The target is a Knr4/Smi1-like domain-containing protein from Psychrobacter, or possibly one domain of it.

Target sequence: MIKQKSFKPYSSEILPVGFVYPAAYIQLTKNTETVKSDEYFQWWFLNSTTEGAKLTYSLRNNKIKGFNLVPFAQNSEWMAYFDGDDCSGDPRVIVVDLTDLPSFMIFENFNEWLTKAEQDYW

The starting design is a helical minibinder of 64 residues: NRLREIEEANRLDDDTIAELRLAIAGAKQAGASGRIPPVEGRRLVKAFRAQLRATERALWERER

A model of the two together, with the target as the first chain:
Amino acid sequence: MIKQKSFKPYSSEILPVGFVYPAAYIQLTKNTETVKSDEYFQWWFLNSTTEGAKLTYSLRNNKIKGFNLVPFAQNSEWMAYFDGDDCSGDPRVIVVDLTDLPSFMIFENFNEWLTKAEQDYW
Amino acid sequence: NRLREIEEANRLDDDTIAELRLAIAGAKQAGASGRIPPVEGRRLVKAFRAQLRATERALWERER
Repeated sequence: MIKQKSFKPYSSEILPVGFVYPAAYIQLTKNTETVKSDEYFQWWFLNSTTEGAKLTYSLRNNKIKGFNLVPFAQNSEWMAYFDGDDCSGDPRVIVVDLTDLPSFMIFENFNEWLTKAEQDYW
Repeated sequence: NRLREIEEANRLDDDTIAELRLAIAGAKQAGASGRIPPVEGRRLVKAFRAQLRATERALWERER
């Protein structure tokens, strides 16, 4: 079983103007052991240095319309994004079913999404 | 060379990911349309998701 220990977020140079990652997400980039149970935690946080994550970023706004998305995690056919136009420092999370476009869900912030992810909601 | 082997493995895994996403979509549609019982559609989706996660994680670990 492969466990993710850390990952690199996308560089601030390519992020939407005014967008700031939530502090809890930044903490996870350094150490993912704070997730409650990684035996059933099914999401994989995108590592910006990989070709797959670079492609995901380039295509970020092609899946659903009306948002300026910042991808951050993937679980099978589900992709999680921050709302890049939410400049509050605790942006909304938008979760997209890549097999049923343009369906999506909205969570109020990162911690609300993380709570559901830790419960294996998907 | 080593780089070529990694690139070929990544290509094969990308193909597998695409096929599994199509299988997930098909199982969802078959269950929703009644072509198979909904419980069977959900079972197939779960099975394909497990394979998709394993393939994606192997791809991501290899690309580091």

The site includes the target's stretch from Gln74 to Trp78, with Ser76 and Glu77 in a loop between strands. The binder's first helix meets target Glu77, Asp97 and Thr99, while its second runs across the loop toward target Gln42, Trp44 and Thr50. All structures and changes in binding described here are computed, not measured. Each mutant is made from and compared with the reference, the best design so far.

## Mutant 1: Val45 to Arg and Arg53 to Phe

Binder Val45 only grazes target Glu77, whereas binder Arg53 hydrogen-bonds to target Gln42, Asn75 and Ser76. With arginine and phenylalanine in their respective places, predicted affinity falls. The mutant cannot be placed reliably. Phenylalanine's lack of hydrogen-bonding groups may matter, but the two substitutions cannot be judged separately.

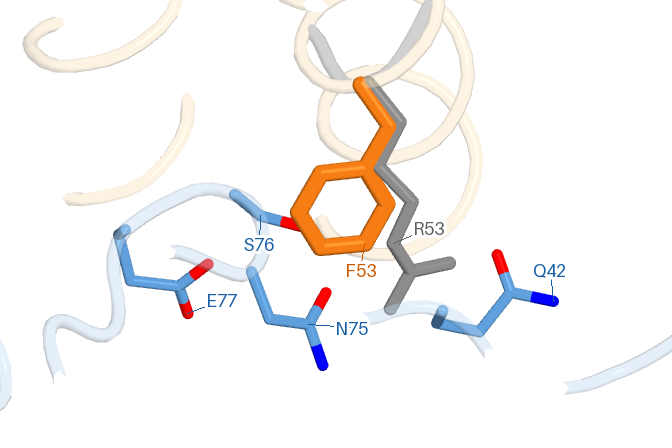
Arg53 to Phe, overlaid on the reference pose, with the old side chain gray, the new one orange, and target Gln42, Asn75, Ser76 and Glu77 blue. Here and below, any dashes link polar atoms that lie close in one sampled model; the text follows the consensus of the predictions, so the two can differ.

## Mutant 2: Trp60 to Glu

Binder Trp60 rests against target Trp44. Glutamate here is computed to be unfavorable and leaves the binding geometry uncertain. A small, charged side chain is probably a poor substitute for a broad ring against an aromatic partner.

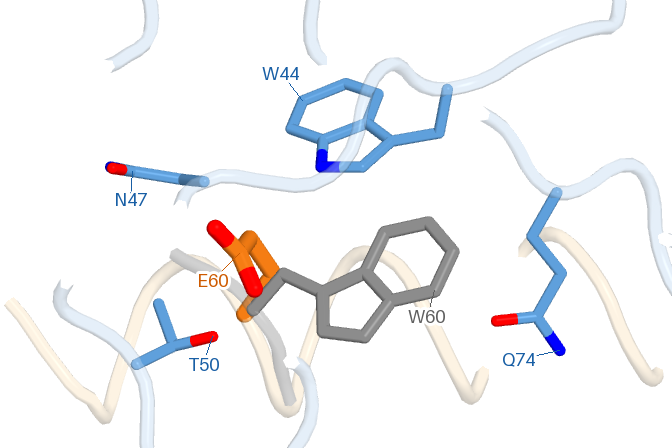
Trp60 to Glu, with target Trp44, Asn47, Thr50 and Gln74.

## Mutant 3: Glu61 to Trp and Glu63 to Lys

Near the end of the second helix, binder Glu61 touches target Ile2, and binder Glu63 touches target Thr50. The modelled interaction gets weaker when both are replaced. No dependable structure shows which substitution is responsible.

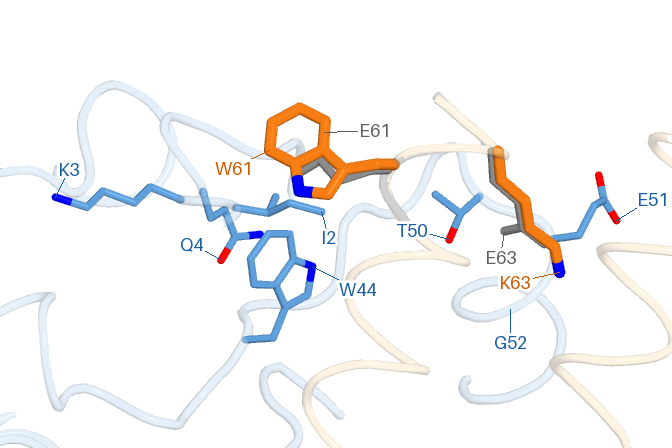
Glu61 to Trp and Glu63 to Lys, overlaid on the reference pose, near target Ile2, Trp44, Thr50 and Glu51.

## Mutant 4: Glu63 to Ser

This substitution shortens binder Glu63, which lies against target Thr50, and removes its charge. It is predicted to be harmful. Serine may be too short to keep the contact, though the pose is too uncertain to tell.

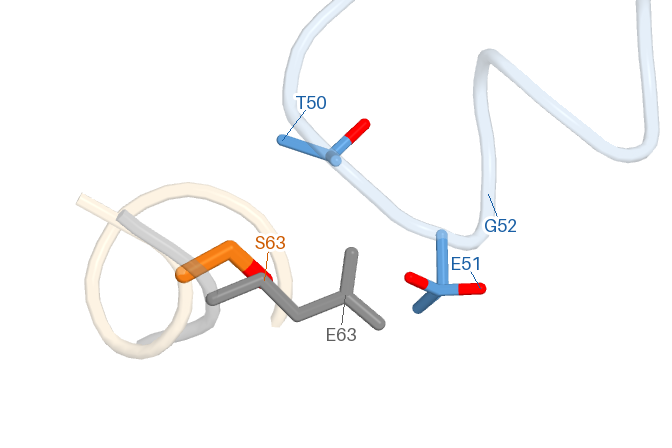
Glu63 to Ser, overlaid on the reference pose, with target Thr50, Glu51 and Gly52.

## Mutant 5: Arg53 to Tyr

Tyrosine replaces binder Arg53, the hydrogen-bond partner of target Gln42, Asn75 and Ser76. Predicted affinity falls, and no trustworthy pose emerges. A rigid ring with a hydroxyl probably cannot serve this polar cluster as arginine's flexible chain and branched tip do.

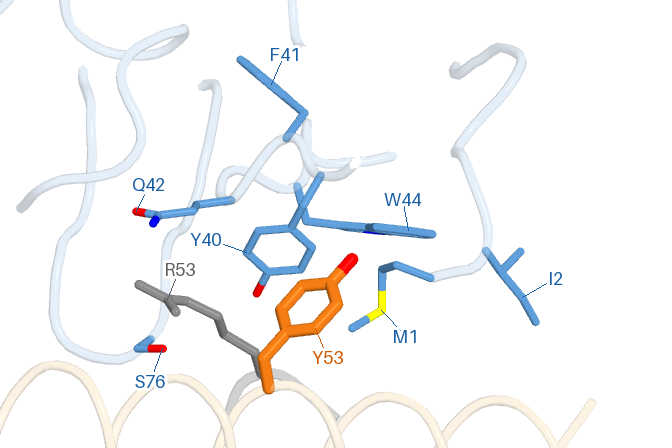
Arg53 to Tyr, with target residues including Phe41, Gln42, Trp44 and Ser76.

## Mutant 6: Glu63 to Arg

Arginine reverses the charge of binder Glu63, beside target Thr50, while keeping a long side chain. The change is computed to be unfavorable. Its contacts are unresolved, but length alone seems insufficient here.

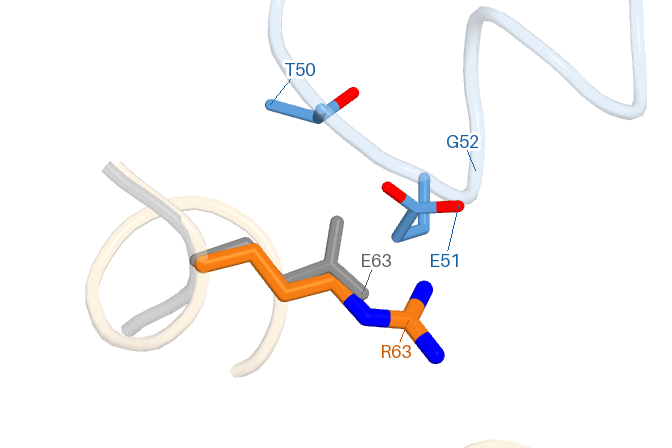
Glu63 to Arg, overlaid on the reference pose, with target Thr50, Glu51 and Gly52.

## Mutant 7: Arg21 to Leu

Binder Arg21, on the first helix, makes only glancing contact with target Ser76, Leu98 and Thr99. With leucine, predicted affinity rises sharply, and this mutant becomes the reference.

Leu21 settles against target Glu77. Binder Glu56 gains packing with target Gln74 and a hydrogen bond to the Ser76 backbone, while binder Arg53 trades its Ser76 hydrogen bond for packing. Binder Ile24 leaves target Glu77, and binder Arg49 loses its bond to the target's Trp122 backbone. A compact nonpolar residue probably fits better than an arginine that must shed water without forming a salt bridge in return.

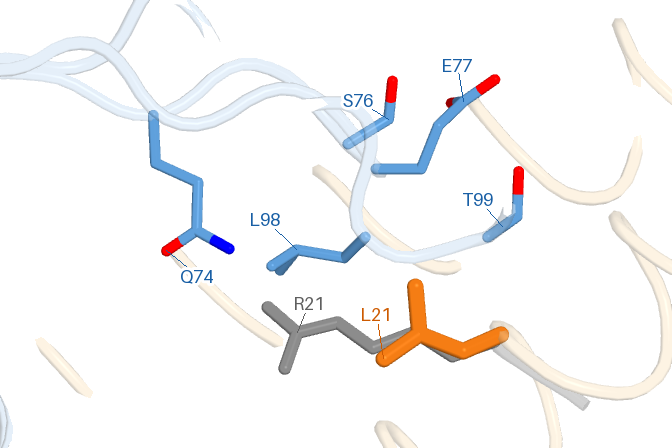
Arg21 to Leu, with target Gln74, Ser76, Glu77, Leu98 and Thr99.

## Mutant 8: Lys28 to Leu

Binder Lys28, further along the first helix, forms salt bridges with target Glu77 and Asp97 and a hydrogen bond with Thr99. Leucine makes the modelled interaction much weaker. The complex has no reliable geometry, but the likely cause is the loss of a positive charge that complements this acidic patch.

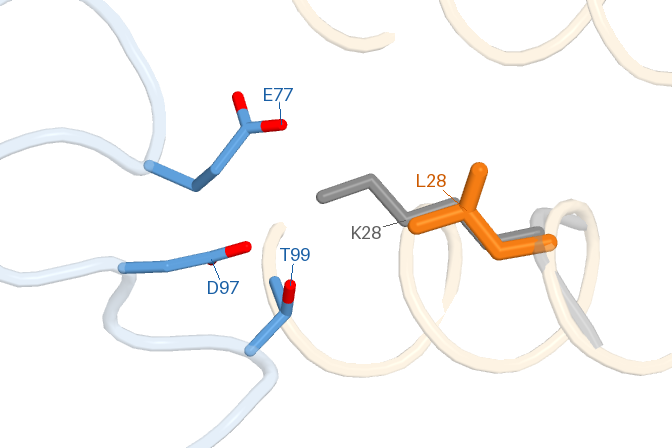
Lys28 to Leu, overlaid on the reference pose, with target Glu77, Asp97 and Thr99.

## Mutant 9: Ile24 to Glu

Binder Ile24 sits against target Thr99. Substituting glutamate is predicted to be very harmful, and the resulting pose is doubtful. The change probably both removes nonpolar packing and brings a negative charge close to target Glu77.

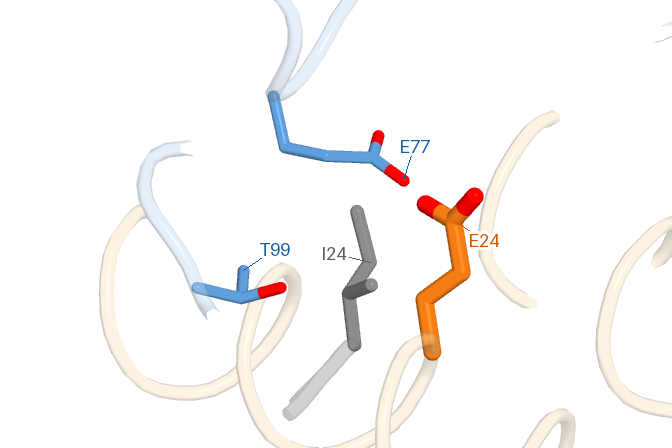
Ile24 to Glu, with target Glu77 and Thr99.

## Mutant 10: Arg49 to Asn

From the second helix, binder Arg49 lies across target Ser76 and Glu77 and forms a salt bridge with the latter. Predicted affinity falls steeply with asparagine. Its placement is uncertain, but a short, neutral side chain presumably supplies neither the reach nor the charge.

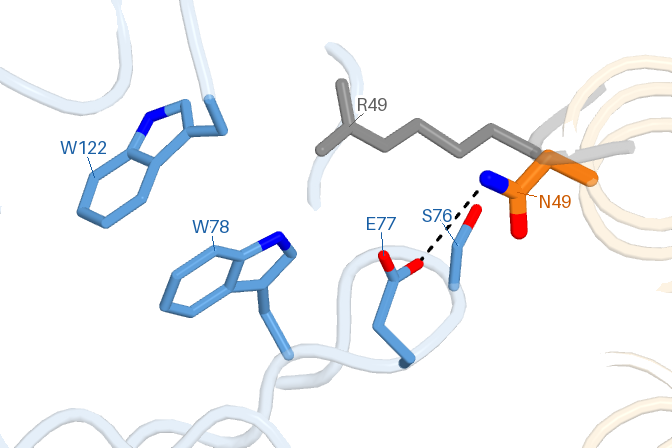
Arg49 to Asn, with target Ser76, Glu77, Trp78 and Trp122.

## Mutant 11: Arg53 to Gln

In the current reference, binder Arg53 hydrogen-bonds to target Gln42 and Asn75 and packs against Gln42 and Ser76. Glutamine is computed to be unfavorable. It bonds to Asn75 and Ser76 and still rests on Ser76, but no longer engages Gln42, and binder Glu63 loses its packing with target Thr50. Polarity without arginine's reach or charge appears insufficient.

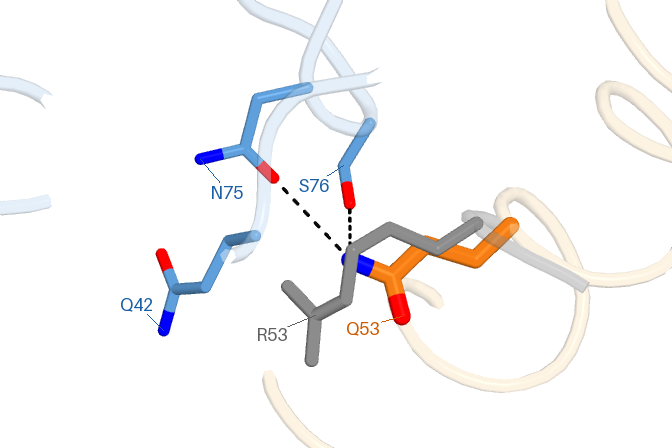
Arg53 to Gln, with target Gln42, Asn75 and Ser76.

## Mutant 12: Glu63 to Met

Binder Glu63 now touches target Thr50 and Glu51, close to the latter's like charge. With neutral methionine, the modelled interaction gets weaker. Met63 merely brushes Thr50, so the lost contact may outweigh any relief from repulsion.

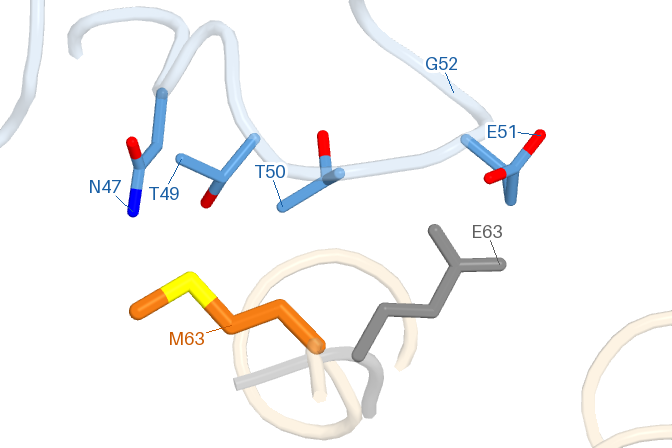
Glu63 to Met, with target Asn47, Thr49, Thr50, Glu51 and Gly52.

## Mutant 13: Glu56 to Gln and Arg64 to Gln

Binder Glu56 hydrogen-bonds to target Gln74 and the Ser76 backbone and packs against both residues. The binder's terminal Arg64 has no lasting target contact. Together, the glutamines are predicted to be helpful, and both pass into the reference.

Gln56 keeps the Ser76 contacts but not those with Gln74, and Gln64 hydrogen-bonds to target Asn47. Binder Arg49 shifts its packing from target Glu77 to Trp78, and binder Trp60 from target Leu46 to Gln74. The terminal hydrogen bond may help, as may removing a carboxylate near an acidic loop, but neither substitution is tested alone.

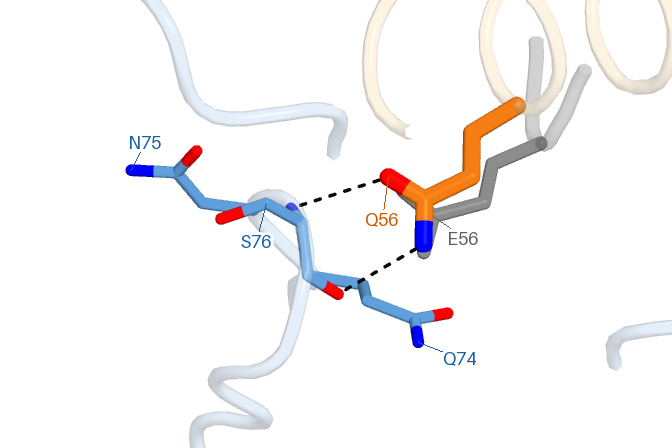
Glu56 to Gln, with target Gln74, Asn75 and Ser76.

## Mutant 14: Asp14 to Arg

Binder Asp14, on the first helix, has no consistent partner on the target. Predicted affinity rises with arginine, which is carried forward in the reference.

Arg14 only skims target Glu51 and Gly52. Elsewhere, binder Leu52 gains contact with target Glu77, binder Glu63 bonds to the target's Gly52 backbone, and binder Gln64 meets target Trp44, while binder Arg53 loses its bond to target Gln42. Direct contact explains little, but a better charge match with Glu51 is plausible.

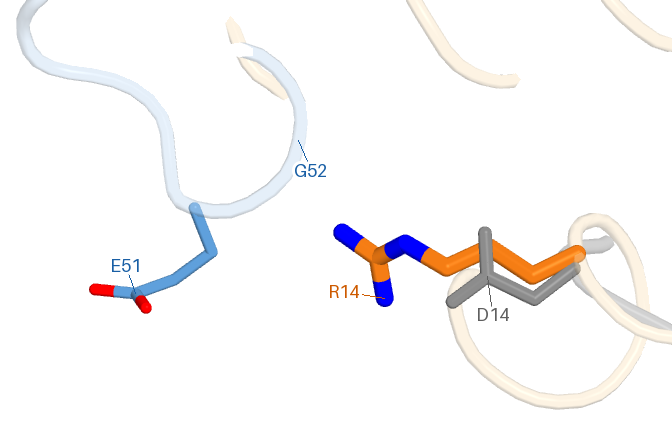
Asp14 to Arg, with target Glu51 and Gly52.

## Mutant 15: Glu63 to Tyr

Binder Glu63 now combines packing against target Thr50 with a hydrogen bond to the Gly52 backbone. Tyrosine is computed to be strongly unfavorable. It keeps neither contact and scarcely reaches target Glu51. Despite some gains elsewhere, binder Leu21, Leu52 and Trp60 lose packing with target Thr99, Glu77 and Gln74, respectively. The bulky ring may shift how the binder sits.

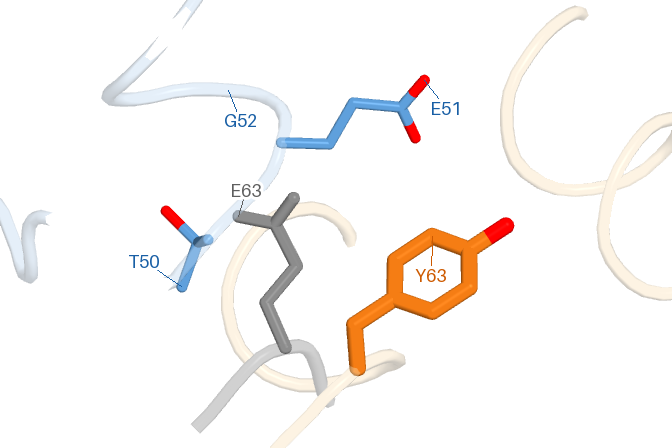
Glu63 to Tyr, with target Thr50, Glu51 and Gly52.

## Mutant 16: Arg49 to Thr and Arg53 to Tyr

Binder Arg49 covers target Ser76 through Trp78 and pairs with Glu77, while binder Arg53 contacts target Gln42, Asn75 and Ser76. The modelled interaction gets much weaker when both are replaced.

Thr49 hardly meets the loop, and Tyr53 lies against target Met1 and Trp44 instead. Binder Lys28 also loses its salt bridge to Glu77. Leaving that acid unpaired is a likely cost, although each substitution's share is unknown.

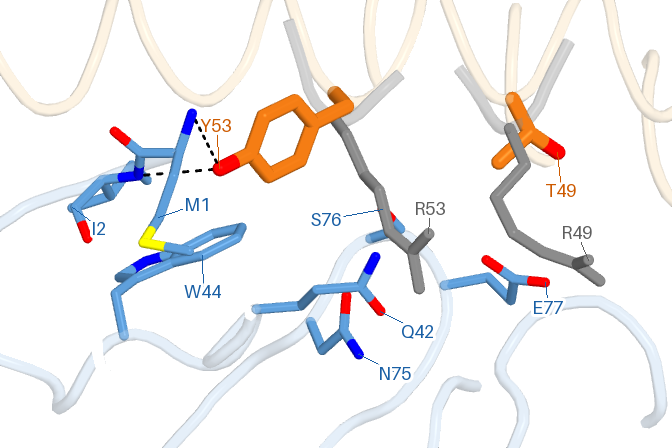
Arg49 to Thr and Arg53 to Tyr, near target Met1, Gln42, Trp44, Asn75, Ser76 and Glu77.

## Mutant 17: Arg53 to Leu

Binder Arg53 rests on target Gln42 and Ser76 and hydrogen-bonds to Asn75. Leucine here is predicted to be harmful. It retains only the Gln42 packing, and binder Glu63 loses its bond to target Gly52. Hydrocarbon seems to reproduce just part of arginine's role.

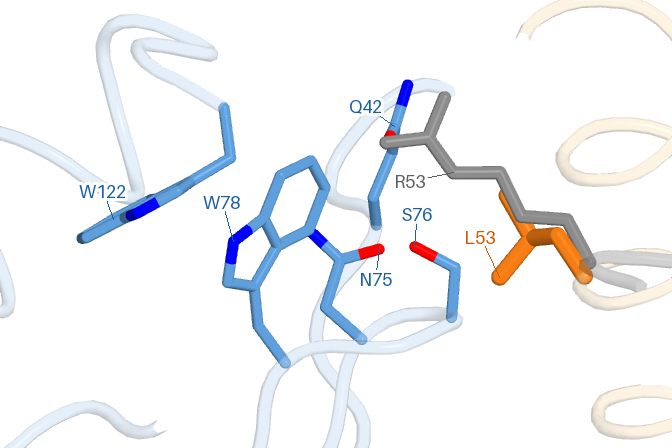
Arg53 to Leu, with target Gln42, Asn75, Ser76, Trp78 and Trp122.

## Mutant 18: Gln56 to His and Arg57 to Thr

Binder Gln56 lies against target Ser76 and bonds to its backbone, while binder Arg57 lightly touches target Phe41 and Gln42. Predicted affinity falls with this pair of substitutions.

His56 packs against target Gln74 and Ser76 without the hydrogen bond, and Thr57 just grazes target Lys3. Among other shifts, binder Leu52 and Gln64 lose contact with target Glu77 and Trp44, respectively. The missing backbone bond may matter, but so may threonine's lower tendency to form a helix.

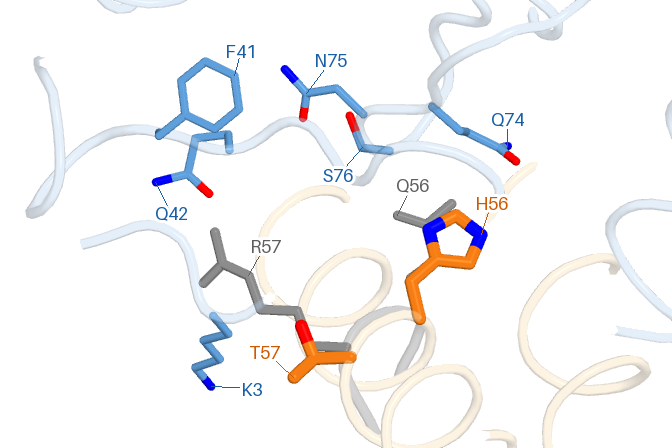
Gln56 to His and Arg57 to Thr, with target Lys3, Phe41, Gln42, Gln74, Asn75 and Ser76.

## What the target favors

The best design overall is mutant 14: NRLREIEEANRLDRDTIAELLLAIAGAKQAGASGRIPPVEGRRLVKAFRAQLRATQRALWEREQ

It carries Asp14 to Arg, Arg21 to Leu, Glu56 to Gln and Arg64 to Gln. Its predicted affinity is far above that of the start, and its interface is modelled with confidence.

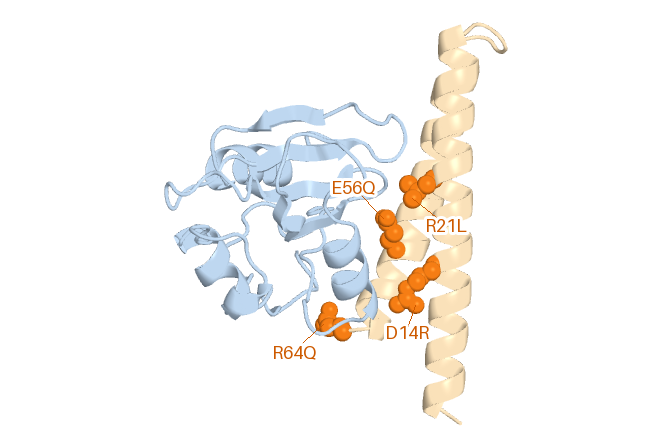
The final complex, with the target pale blue, the binder pale orange and side chains that differ from the start as orange spheres.

The predictions favor long, positive side chains at the target's acidic patch: binder Lys28 for Glu77 and Asp97, and binder Arg49 for Glu77. Beside them they favor nonpolar packing, with binder Leu21, Ile24 and Ala25 against target Thr99, and binder Leu21 and Leu52 against target Glu77.

Along the second helix, the preferred binder has Arg53 spanning target Gln42, Asn75 and Ser76, a hydrogen-bonding residue at 56 for the Ser76 backbone, and Trp60 against target Trp44. Binder Glu63, beside target Thr50 and Gly52, outperforms every replacement tried despite the nearby target Glu51. Arginine is favored over aspartate at peripheral binder position 14, while the glutamines at 56 and 64 are supported only as a pair.

The predictions argue against leucine at binder position 28, short neutral residues at 49, arginine at 21, and glutamate at 24 or 60. They also disfavor trading Arg53 or Glu63 for aromatic, nonpolar or shorter polar side chains, or reversing the charge at 63.